Q: The target is an SLBB domain-containing protein from Verrucomicrobiales: MVGCSSVEDNFHLGKEKPGNNFLSNQVIETQHVAIIKGQVNYQRGVTFYKTLTLTDAIKRCSGFTEFADLENVQITRGKEILRYDFSEINENKDIILEPNDVVEVPFKNPNFQKNN

The starting antibody Fv, numbered sequentially along each chain, is: VH: QVQLVQSGAEVKKPGSSVKVSCKAFGGTHRALAYSWVRQAPGQGLEWMGRIFRILGITNYAQKFQGRVTLIADKSTNTAYMELSSLRSEDTAVYYCAGADYKKKEILIRIWGQGTMVTVSS VL: DIQMTQSPSSLSASVGDRVTITCRASQGVGPYLAWYQQKPEKAPKSLIYALRPLQSGVPSRFSGSGSGTDFTLTISSLQPEDFATYYCQQLYAIPYTFGGGTKVEIK

Predicted complex (target, then binder):
């Protein structure tokens, strides 16, 4: 019954360290993080090891707020900015997130912002 | 433009379940989410939960977790709320509420007419 | 859970009066505050969906204001059709809790 509720928070990427020595027991997968912010009920870093879909990331944020603009979801991937109409998404056409993606779900009305 | 029409009143015995429907008519955009709110006689409004139509993402008030199930059927534009293990204190009017909006409008909450559920032995 | 406290629980006023209803959140909810009107034996009607903007068809005598944790619904000149119970609701964090309601009675 320990504080397991904080395990999903922003954690350092556990990538292989530069160096010359970690062999054999290094099958442990590197933890990745995507940041989900804006009009989701619980803004957070979402950790994953292999694949993370946009839908699953949103579910782990407890879904969208009542004010989410689903037609203009933005993904910042390095220097690229991708835009996605989430209202067109379905299980067979979901977006695969990459490590360090920042997903921003805008307000439907741009004059209101959730600033937490 | 959008209307939400709920199923008719029900009388149930303690321990049984009830399933209330909420069908959306009209509008050019379907409700993004359906919220369920109840009101016991002489009392205020109580939020029970919400379902997003598109992916079936649900959120429940902790009080109802484990007893309430929300379903959205995209093919019929109908949302359902099922409440199990009914008790006398579940006697209430149950409302569905959803959003309809157009390009320039903020979320507009449209309410169904309500469904009276009476739980008595 | 975010608790929403409305005051007063009831009030009586004359036609033409300015009526003010307050709603206090147990933590900041920003603009994520809605107001509803409910007449006896009717479904609630949405008045304001995000602090200030009125729903279509709502008379301009209704206005919302406030910030942080303290919010106000004002009816600038009360009309006979405004007797009803008014509820606030926060839409900031699940569960989306309602205030206890304010019953407005017309003399």
């Amino acid at each position: 019954m320990v504080g397991c509720s904080s395990v999903e928070d922003n954690f350092h990427l556990g990538k292989e360290k530069p160096g010359n020595n970690f062999l054999s027991n290094q099958v442990i997968e590197t933890q990745h993080v995507a940041i989900i912010k804006g009009q989701v009920n619980y803004q957070r870093g979402v950790t994953f090891y292999k694949t993370l879909t946009l839908t699953d990331a949103i579910k782990r944020c407890s879904g969208f707020t009542e004010f989410a603009d689903l037609e203009n979801v933005q993904i910042t991937r390095g220097k690229e900015i991708l835009r996605y109409d989430f209202s067109e998404i379905n299980e067979n056409k979901d977006i695969i997130l990459e490590p360090n993606d920042v997903v921003e779900v805008p307000f439907k009305n741009p004059n209101f912002q959730k600033n937490n | 433009q959008v209307q939400l029409v709920q199923s008719g009143a029900e009388v149930k015995k303690p321990g049984s379940s009830v399933k209330v429907s909420c069908k959306a008519f009209g509008g050019t955009h379907r409700a993004l989410a359906y919220s369920w709110v109840r009101q016991a006689p002489g009392q205020g409004l109580e939020w029970m939960g919400r379902i997003f139509r598109i992916l079936g993402i649900t959120n429940y008030a902790q009080k109802f977790q484990g007893r309430v199930t929300l379903i959205a059927d995209k093919s019929t534009n109908t949302a359902y709320m099922e409440l199990s293990s009914l008790r006398s204190e579940d006697t209430a009017v149950y409302y569905c509420a959803g959003a309809d909006y157009k390009k320039k409008e903020i979320l507009i909450r449209i309410w169904g007419q309500g469904t009276m559920v009476t739980v008595s032995s | 859970d975010i608790q929403m406290t409305q005051s007063p629980s009831s009030l009586s006023a004359s036609v033409g009066d300015r009526v003010t209803i307050t709603c206090r959140a147990s933590q900041g909810v920003g603009p994520y505050l809605a107001w509803y009107q409910q007449k006896p034996e009717k479904a609630p009607k949405s008045l304001i969906y995000a602090l200030r903007p009125l729903q279509s068809g709502v008379p301009s005598r209704f206005s919302g204001s406030g910030s942080g944790t303290d919010f106000t619904l004002t009816i600038s000149s009360l009309q006979p059709e405004d007797f009803a119970t008014y509820y606030c609701q926060q839409l900031y964090a699940i569960p989306y809790t309602f205030g206890g309601g304010t019953k407005v009675e017309i003399k």

A: All structures here are models, and their binding effects are computed rather than measured.

Q: With H: and L: marking the antibody's heavy and light chains, and target residues unprefixed, what does H:I106V/L:P31K do?

A: It is predicted to be neutral. In CDR-H3, H:Ile106 rests against Phe112, whereas the shorter valine meets Pro110. In CDR-L1, L:Lys31 reaches Phe107, where proline has no lasting contact. The rearrangement brings no net advantage, so the starting design remains the incumbent.

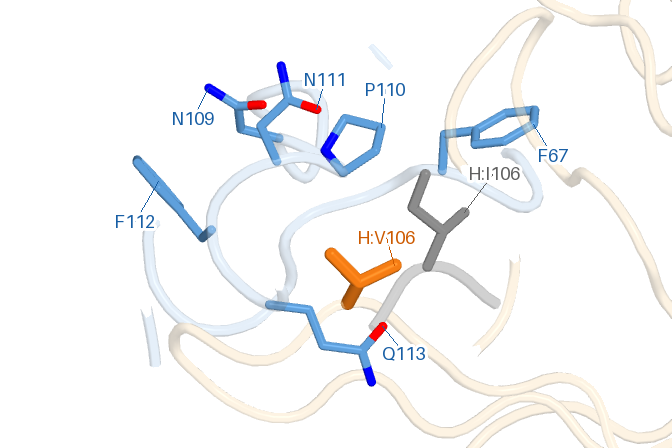
H:I106V near Pro110 and Phe112, with the old side chain gray, the new one orange and target residues blue. In every panel, a dashed line is a polar contact in that particular model; the description keeps to bonds found in a majority of the models.

Q: What about H:L107N/L:Y96H?

A: The calculation has no real preference, and the incumbent stays. H:Leu107 only grazes Glu66, and asparagine just brushes Glu66 and Lys108. In CDR-L3, histidine keeps the packing of L:Tyr96 on Glu66 but loses its hydrogen bond to Asn41. New contacts elsewhere, including a hydrogen bond from H:Arg30 to the Ser87 backbone, may compensate.

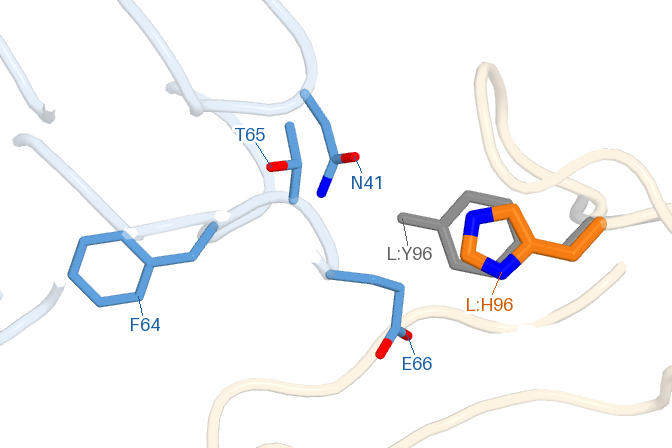
L:Y96H beside Asn41 and Glu66.

Q: How does H:L32Y/H:L55V fare?

A: It is predicted to be tolerated, without displacing the incumbent. Tyrosine at H:32, in CDR-H1, lies against Leu70 as leucine does. In CDR-H2, H:Leu55 touches Thr55, Phe86 and Ile89, while the smaller valine keeps only Thr55. The contacts do not explain why that lost packing costs so little.

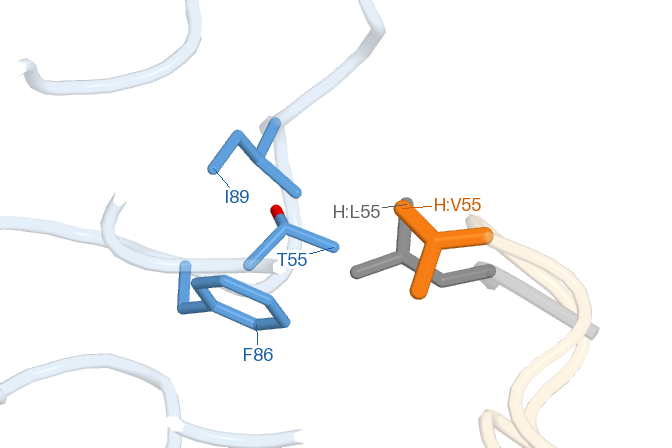
H:L55V with Thr55, Phe86 and Ile89.

Q: And H:R109I/L:I94L?

A: The predicted effect is negative, so neither change is kept. In the incumbent, H:Arg109 of CDR-H3 forms a salt bridge with Glu66, and L:Ile94 of CDR-L3 packs against Asn41. The variant cannot be placed reliably, so its contacts are unknown. Isoleucine cannot pair with a carboxylate, which makes H:109 the likelier culprit, though the changes are not separated.

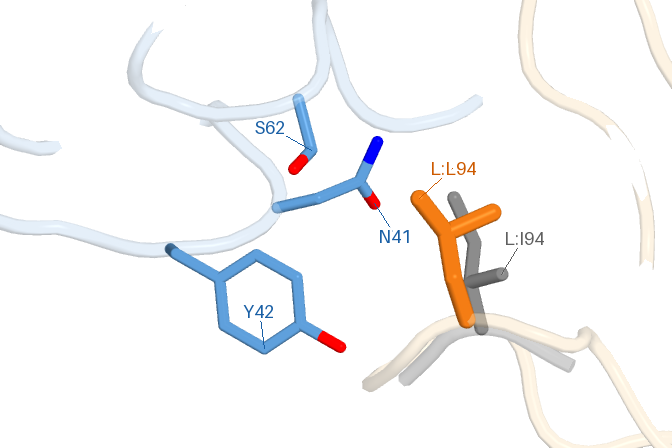
L:I94L near Asn41, Tyr42 and Ser62.

Q: What happens with H:I106F/H:R109Y?

A: Predicted binding is about level, and the incumbent holds. H:Tyr109 replaces the salt bridge with a hydrogen bond to Glu66. H:Phe106 gives up isoleucine's contact with Phe112 for Phe67, Phe107 and Asn109, and H:Tyr101 gains Leu70. A neutral donor may be enough for Glu66, or the added packing may offset a cost.

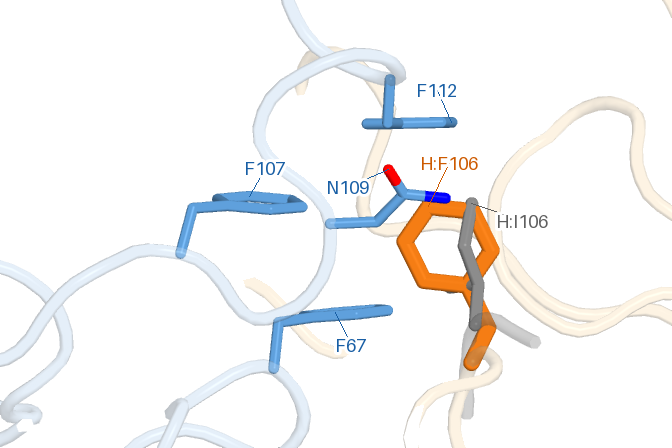
H:I106F among Phe67, Phe107, Asn109 and Phe112.

Q: What is the outcome for H:R109L/L:Y32L?

A: A large predicted loss, and the pair is dropped. No dependable pose emerges. Leucine at H:109 offers Glu66 no polar partner. In CDR-L1, L:Tyr32 hydrogen-bonds to Gln39 and packs against Gln39, Phe67 and Phe107, using a hydroxyl and a flat ring that leucine lacks. Either change could contribute.

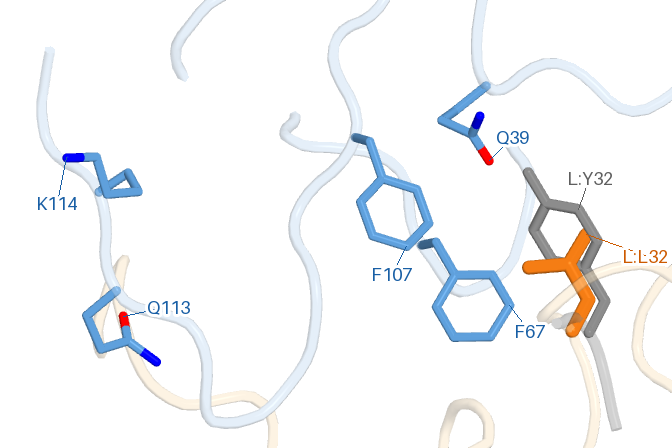
L:Y32L with Gln39, Phe67 and Phe107.

Q: How about H:L32I/H:L107P?

A: The predicted effect is negligible, leaving the incumbent in place. H:Ile32 preserves the contact with Leu70, which apparently accepts several hydrophobic shapes. H:Pro107 sits against Lys108, in place of leucine's faint touch on Glu66.

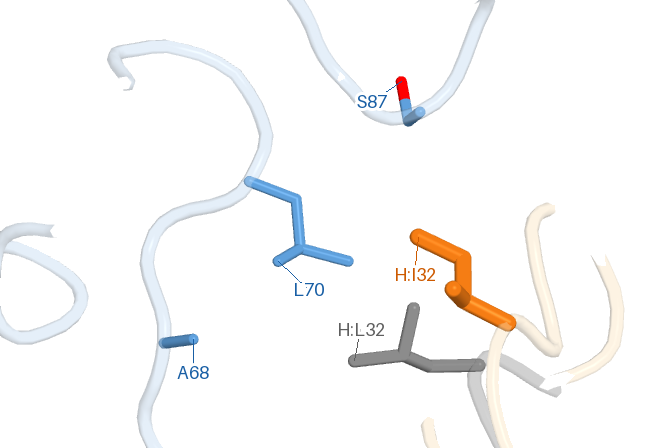
H:L32I near Ala68, Leu70 and Ser87.

Q: What does H:I54F/L:Y92I give?

A: Neither a predicted gain nor a loss, so it is not adopted. H:Ile54 in CDR-H2 packs against Ser87 and Ile89, but the bulkier phenylalanine finds no stable partner. Neither residue at L:92 engages the target consistently. The pose moves, with H:Leu55 leaving Thr55 and H:Tyr101 meeting Leu70, perhaps an even trade.

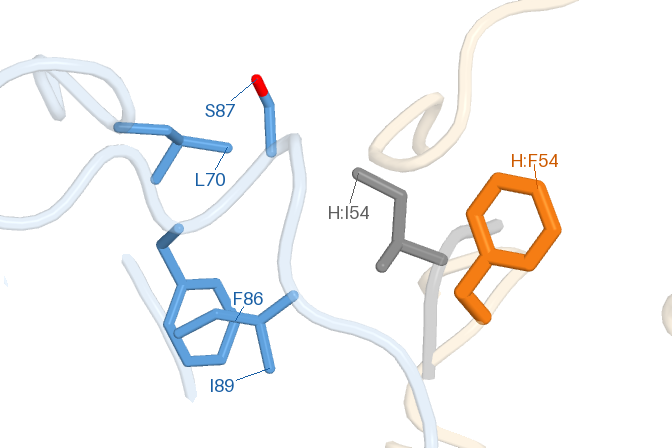
H:I54F near Phe86, Ser87 and Ile89.

Q: And H:I57L/L:I94L?

A: This is predicted to strengthen binding greatly, and it becomes the incumbent. In CDR-H2, H:57 moves its packing from Lys59 to Ser62. L:Leu94 stays against Asn41 and adds a hydrogen bond from its backbone to Tyr42. Elsewhere, H:Arg50 bonds to the Ser62 backbone, H:Ile54 gains Phe86 and H:Leu55 trades Thr55 for Ile58, while H:Leu32 leaves Leu70.

Leucine branches farther from the backbone than isoleucine, which may let the loops settle better, though neither change can take sole credit. The presence of L:I94L here also points to H:R109I as the cause of their earlier joint loss.

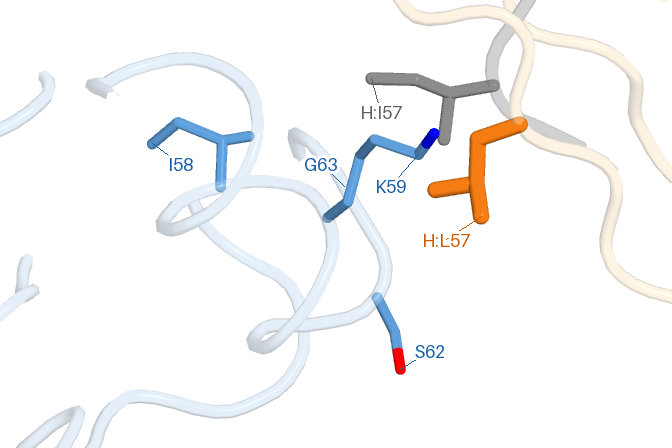
H:I57L beside Ile58, Lys59, Ser62 and Gly63.

Q: Starting from that design, what does H:H29F/H:Y101R do?

A: It is disfavored by the calculation and set aside. H:29 makes no persistent contact as either residue. In the incumbent, H:Tyr101 of CDR-H3 hydrogen-bonds to the Thr65 backbone and packs against Thr65, Glu66 and Leu70. Arginine bonds to the Ala68 backbone instead and retains only the Leu70 packing. L:Pro53 also loses Phe112, and L:Leu91 loses Glu66. The ring probably fills this site better than a flexible, charged chain.

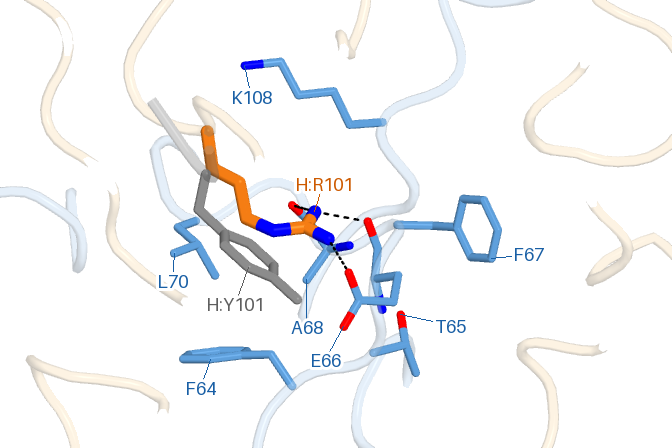
H:Y101R among Thr65, Glu66, Ala68 and Leu70.

Q: How does H:I108L/L:L91H compare?

A: It is predicted to be severely damaging, so the incumbent stands. H:108 stays clear of the target either way. L:Leu91 in CDR-L3 packs against Glu66 and Phe67, while histidine keeps only Phe67. Although H:Leu107 gains Glu66, the H:Arg109 salt bridge disappears, L:Tyr49 leaves Phe67 and L:Pro53 leaves Phe112. A polar ring may fit poorly here, or H:Leu108 may reshape CDR-H3.

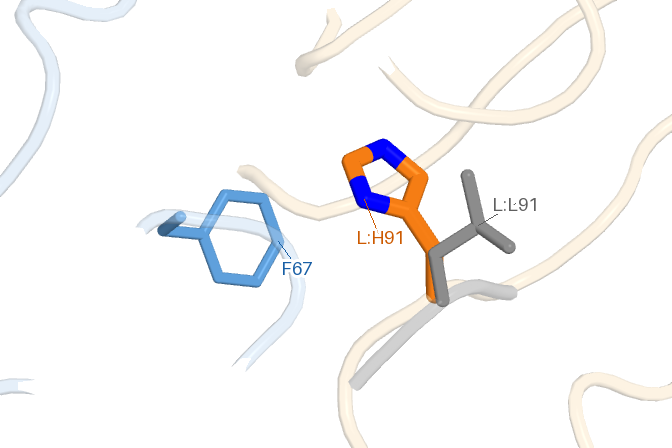
L:L91H beside Phe67, with the old binder laid onto the new pose.

Q: What about H:T28N/H:A99L?

A: The predicted effect is positive, and this variant takes over as incumbent. H:28 has no regular contact before or after. In CDR-H3, H:Ala99 hardly reaches Glu66, whereas leucine packs against it, plausibly filling a gap. H:Leu107 also settles on Glu66, H:Ile54 meets Ser87 and H:Arg30 bonds to the Ile89 backbone, while L:Leu91 loses Glu66 and L:Pro53 loses Phe112. H:Leu99 is the more direct explanation, but H:Asn28 could act through the shape of CDR-H1.

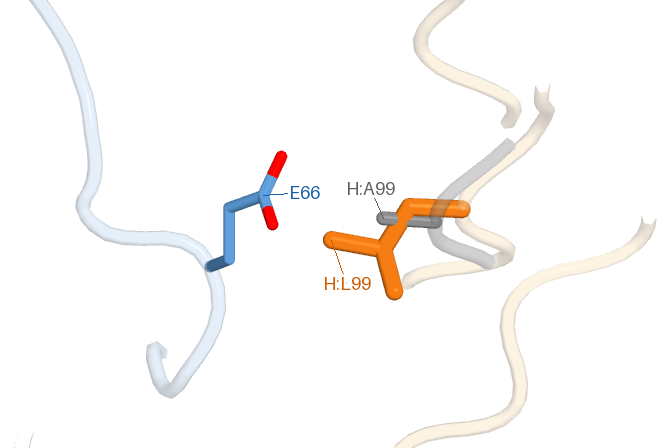
H:A99L next to Glu66.

Q: On that background, how does H:Y101R/L:P53N do?

A: It is predicted to weaken binding sharply and is not retained. Here H:Tyr101 packs against Phe64, Glu66 and Leu70, bonds to the Thr65 backbone and uses its own backbone to bond to Lys108. Arginine offers only a bond to the Ala68 backbone. In CDR-L2, L:Asn53 skims Pro110, where proline has no steady partner. L:Ala50 gains Phe107, but H:Lys102 loses Glu71 and Ser87, and H:Arg30 loses Ile89. Both variants containing H:Y101R are disfavored, which implicates it without isolating it.

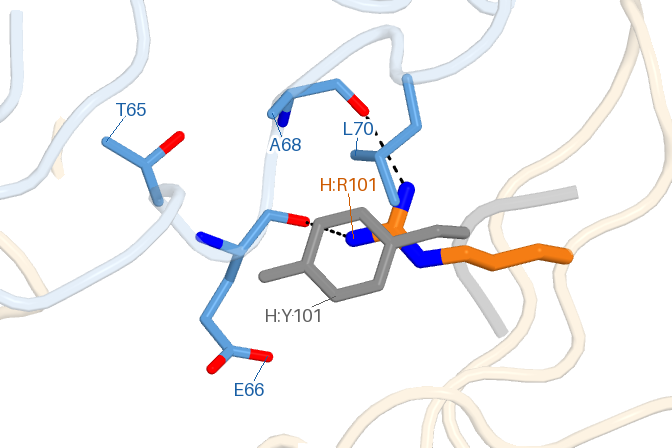
H:Y101R near Thr65, Glu66, Ala68 and Leu70, with the old binder laid onto the new pose.

Q: And H:K104G/L:A93S?

A: A predicted loss, so the incumbent is unchanged. H:Lys104 in CDR-H3 forms a salt bridge with Glu71, which glycine replaces with a backbone hydrogen bond. L:93 only brushes Tyr42 as either residue. The pose shifts: H:Lys103 pairs with Asp85 and H:Tyr101 gains Glu71 and Ser87, but bonds to the target's backbone break between H:Tyr101 and Thr65, and between H:Arg30 and both Ser87 and Ile89. Losing the charge and loosening the loop may both matter.

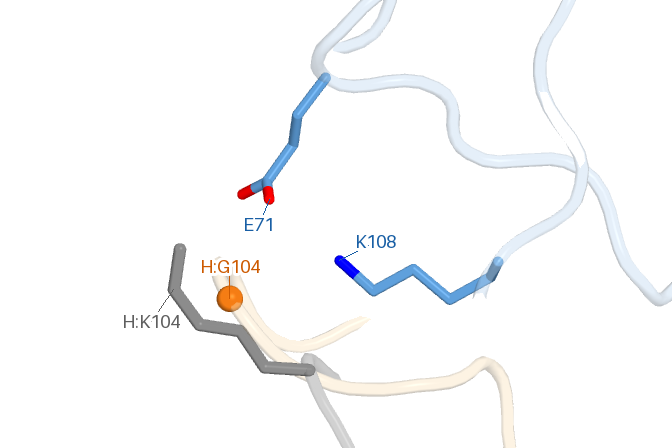
H:K104G with Glu71 and Lys108.

Q: Which design is best overall?

A: The one carrying H:T28N/H:I57L/H:A99L/L:I94L. It is predicted to bind far better than the start, with moderate confidence in the modelled interface. Its sequence is: VH: QVQLVQSGAEVKKPGSSVKVSCKAFGGNHRALAYSWVRQAPGQGLEWMGRIFRILGLTNYAQKFQGRVTLIADKSTNTAYMELSSLRSEDTAVYYCAGLDYKKKEILIRIWGQGTMVTVSS VL: DIQMTQSPSSLSASVGDRVTITCRASQGVGPYLAWYQQKPEKAPKSLIYALRPLQSGVPSRFSGSGSGTDFTLTISSLQPEDFATYYCQQLYALPYTFGGGTKVEIK

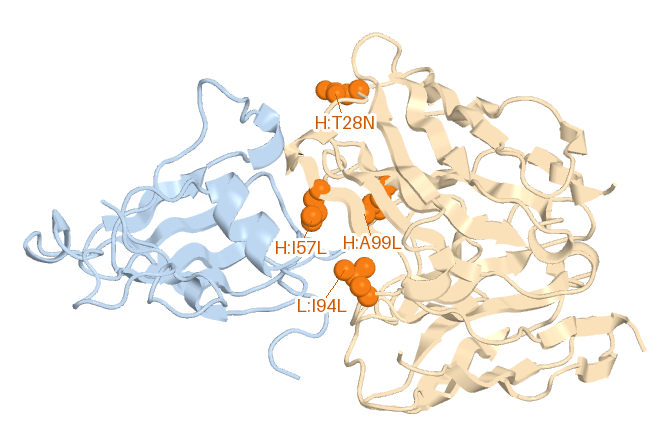
The whole final complex, with the target pale blue, the binder pale orange and side chains that differ from the start as orange spheres.

Q: What does this target want from a binder?

A: The predictions favor close packing around the loop from Phe64 to Leu70. Glu66 is central, with a polar partner at H:109 (arginine in the best design) and packing from H:Leu99, H:Tyr101, H:Leu107 and L:Tyr96. Phe67 takes aromatic and aliphatic side chains, notably L:Tyr32, L:Tyr49 and L:Leu91.

Around that core, they favor leucines at H:57 and L:94, against Ser62 and Asn41, and lysines at H:102 and H:104, facing the acidic patch around Glu71. H:Phe52, H:Ile54 and H:Leu55 cover hydrophobic surface including Phe64 and Phe86, while H:Arg30 bonds to the backbone at Ser87 and Ile89. Positions H:32, H:54, H:55, H:106 and H:107 appear forgiving, at least in the starting design.

The calculation disfavors variants with an aliphatic residue at H:109, arginine at H:101, glycine at H:104, leucine at L:32 or histidine at L:91. Each comes paired with another change, so these cautions are inferences, best supported at H:109 and H:101.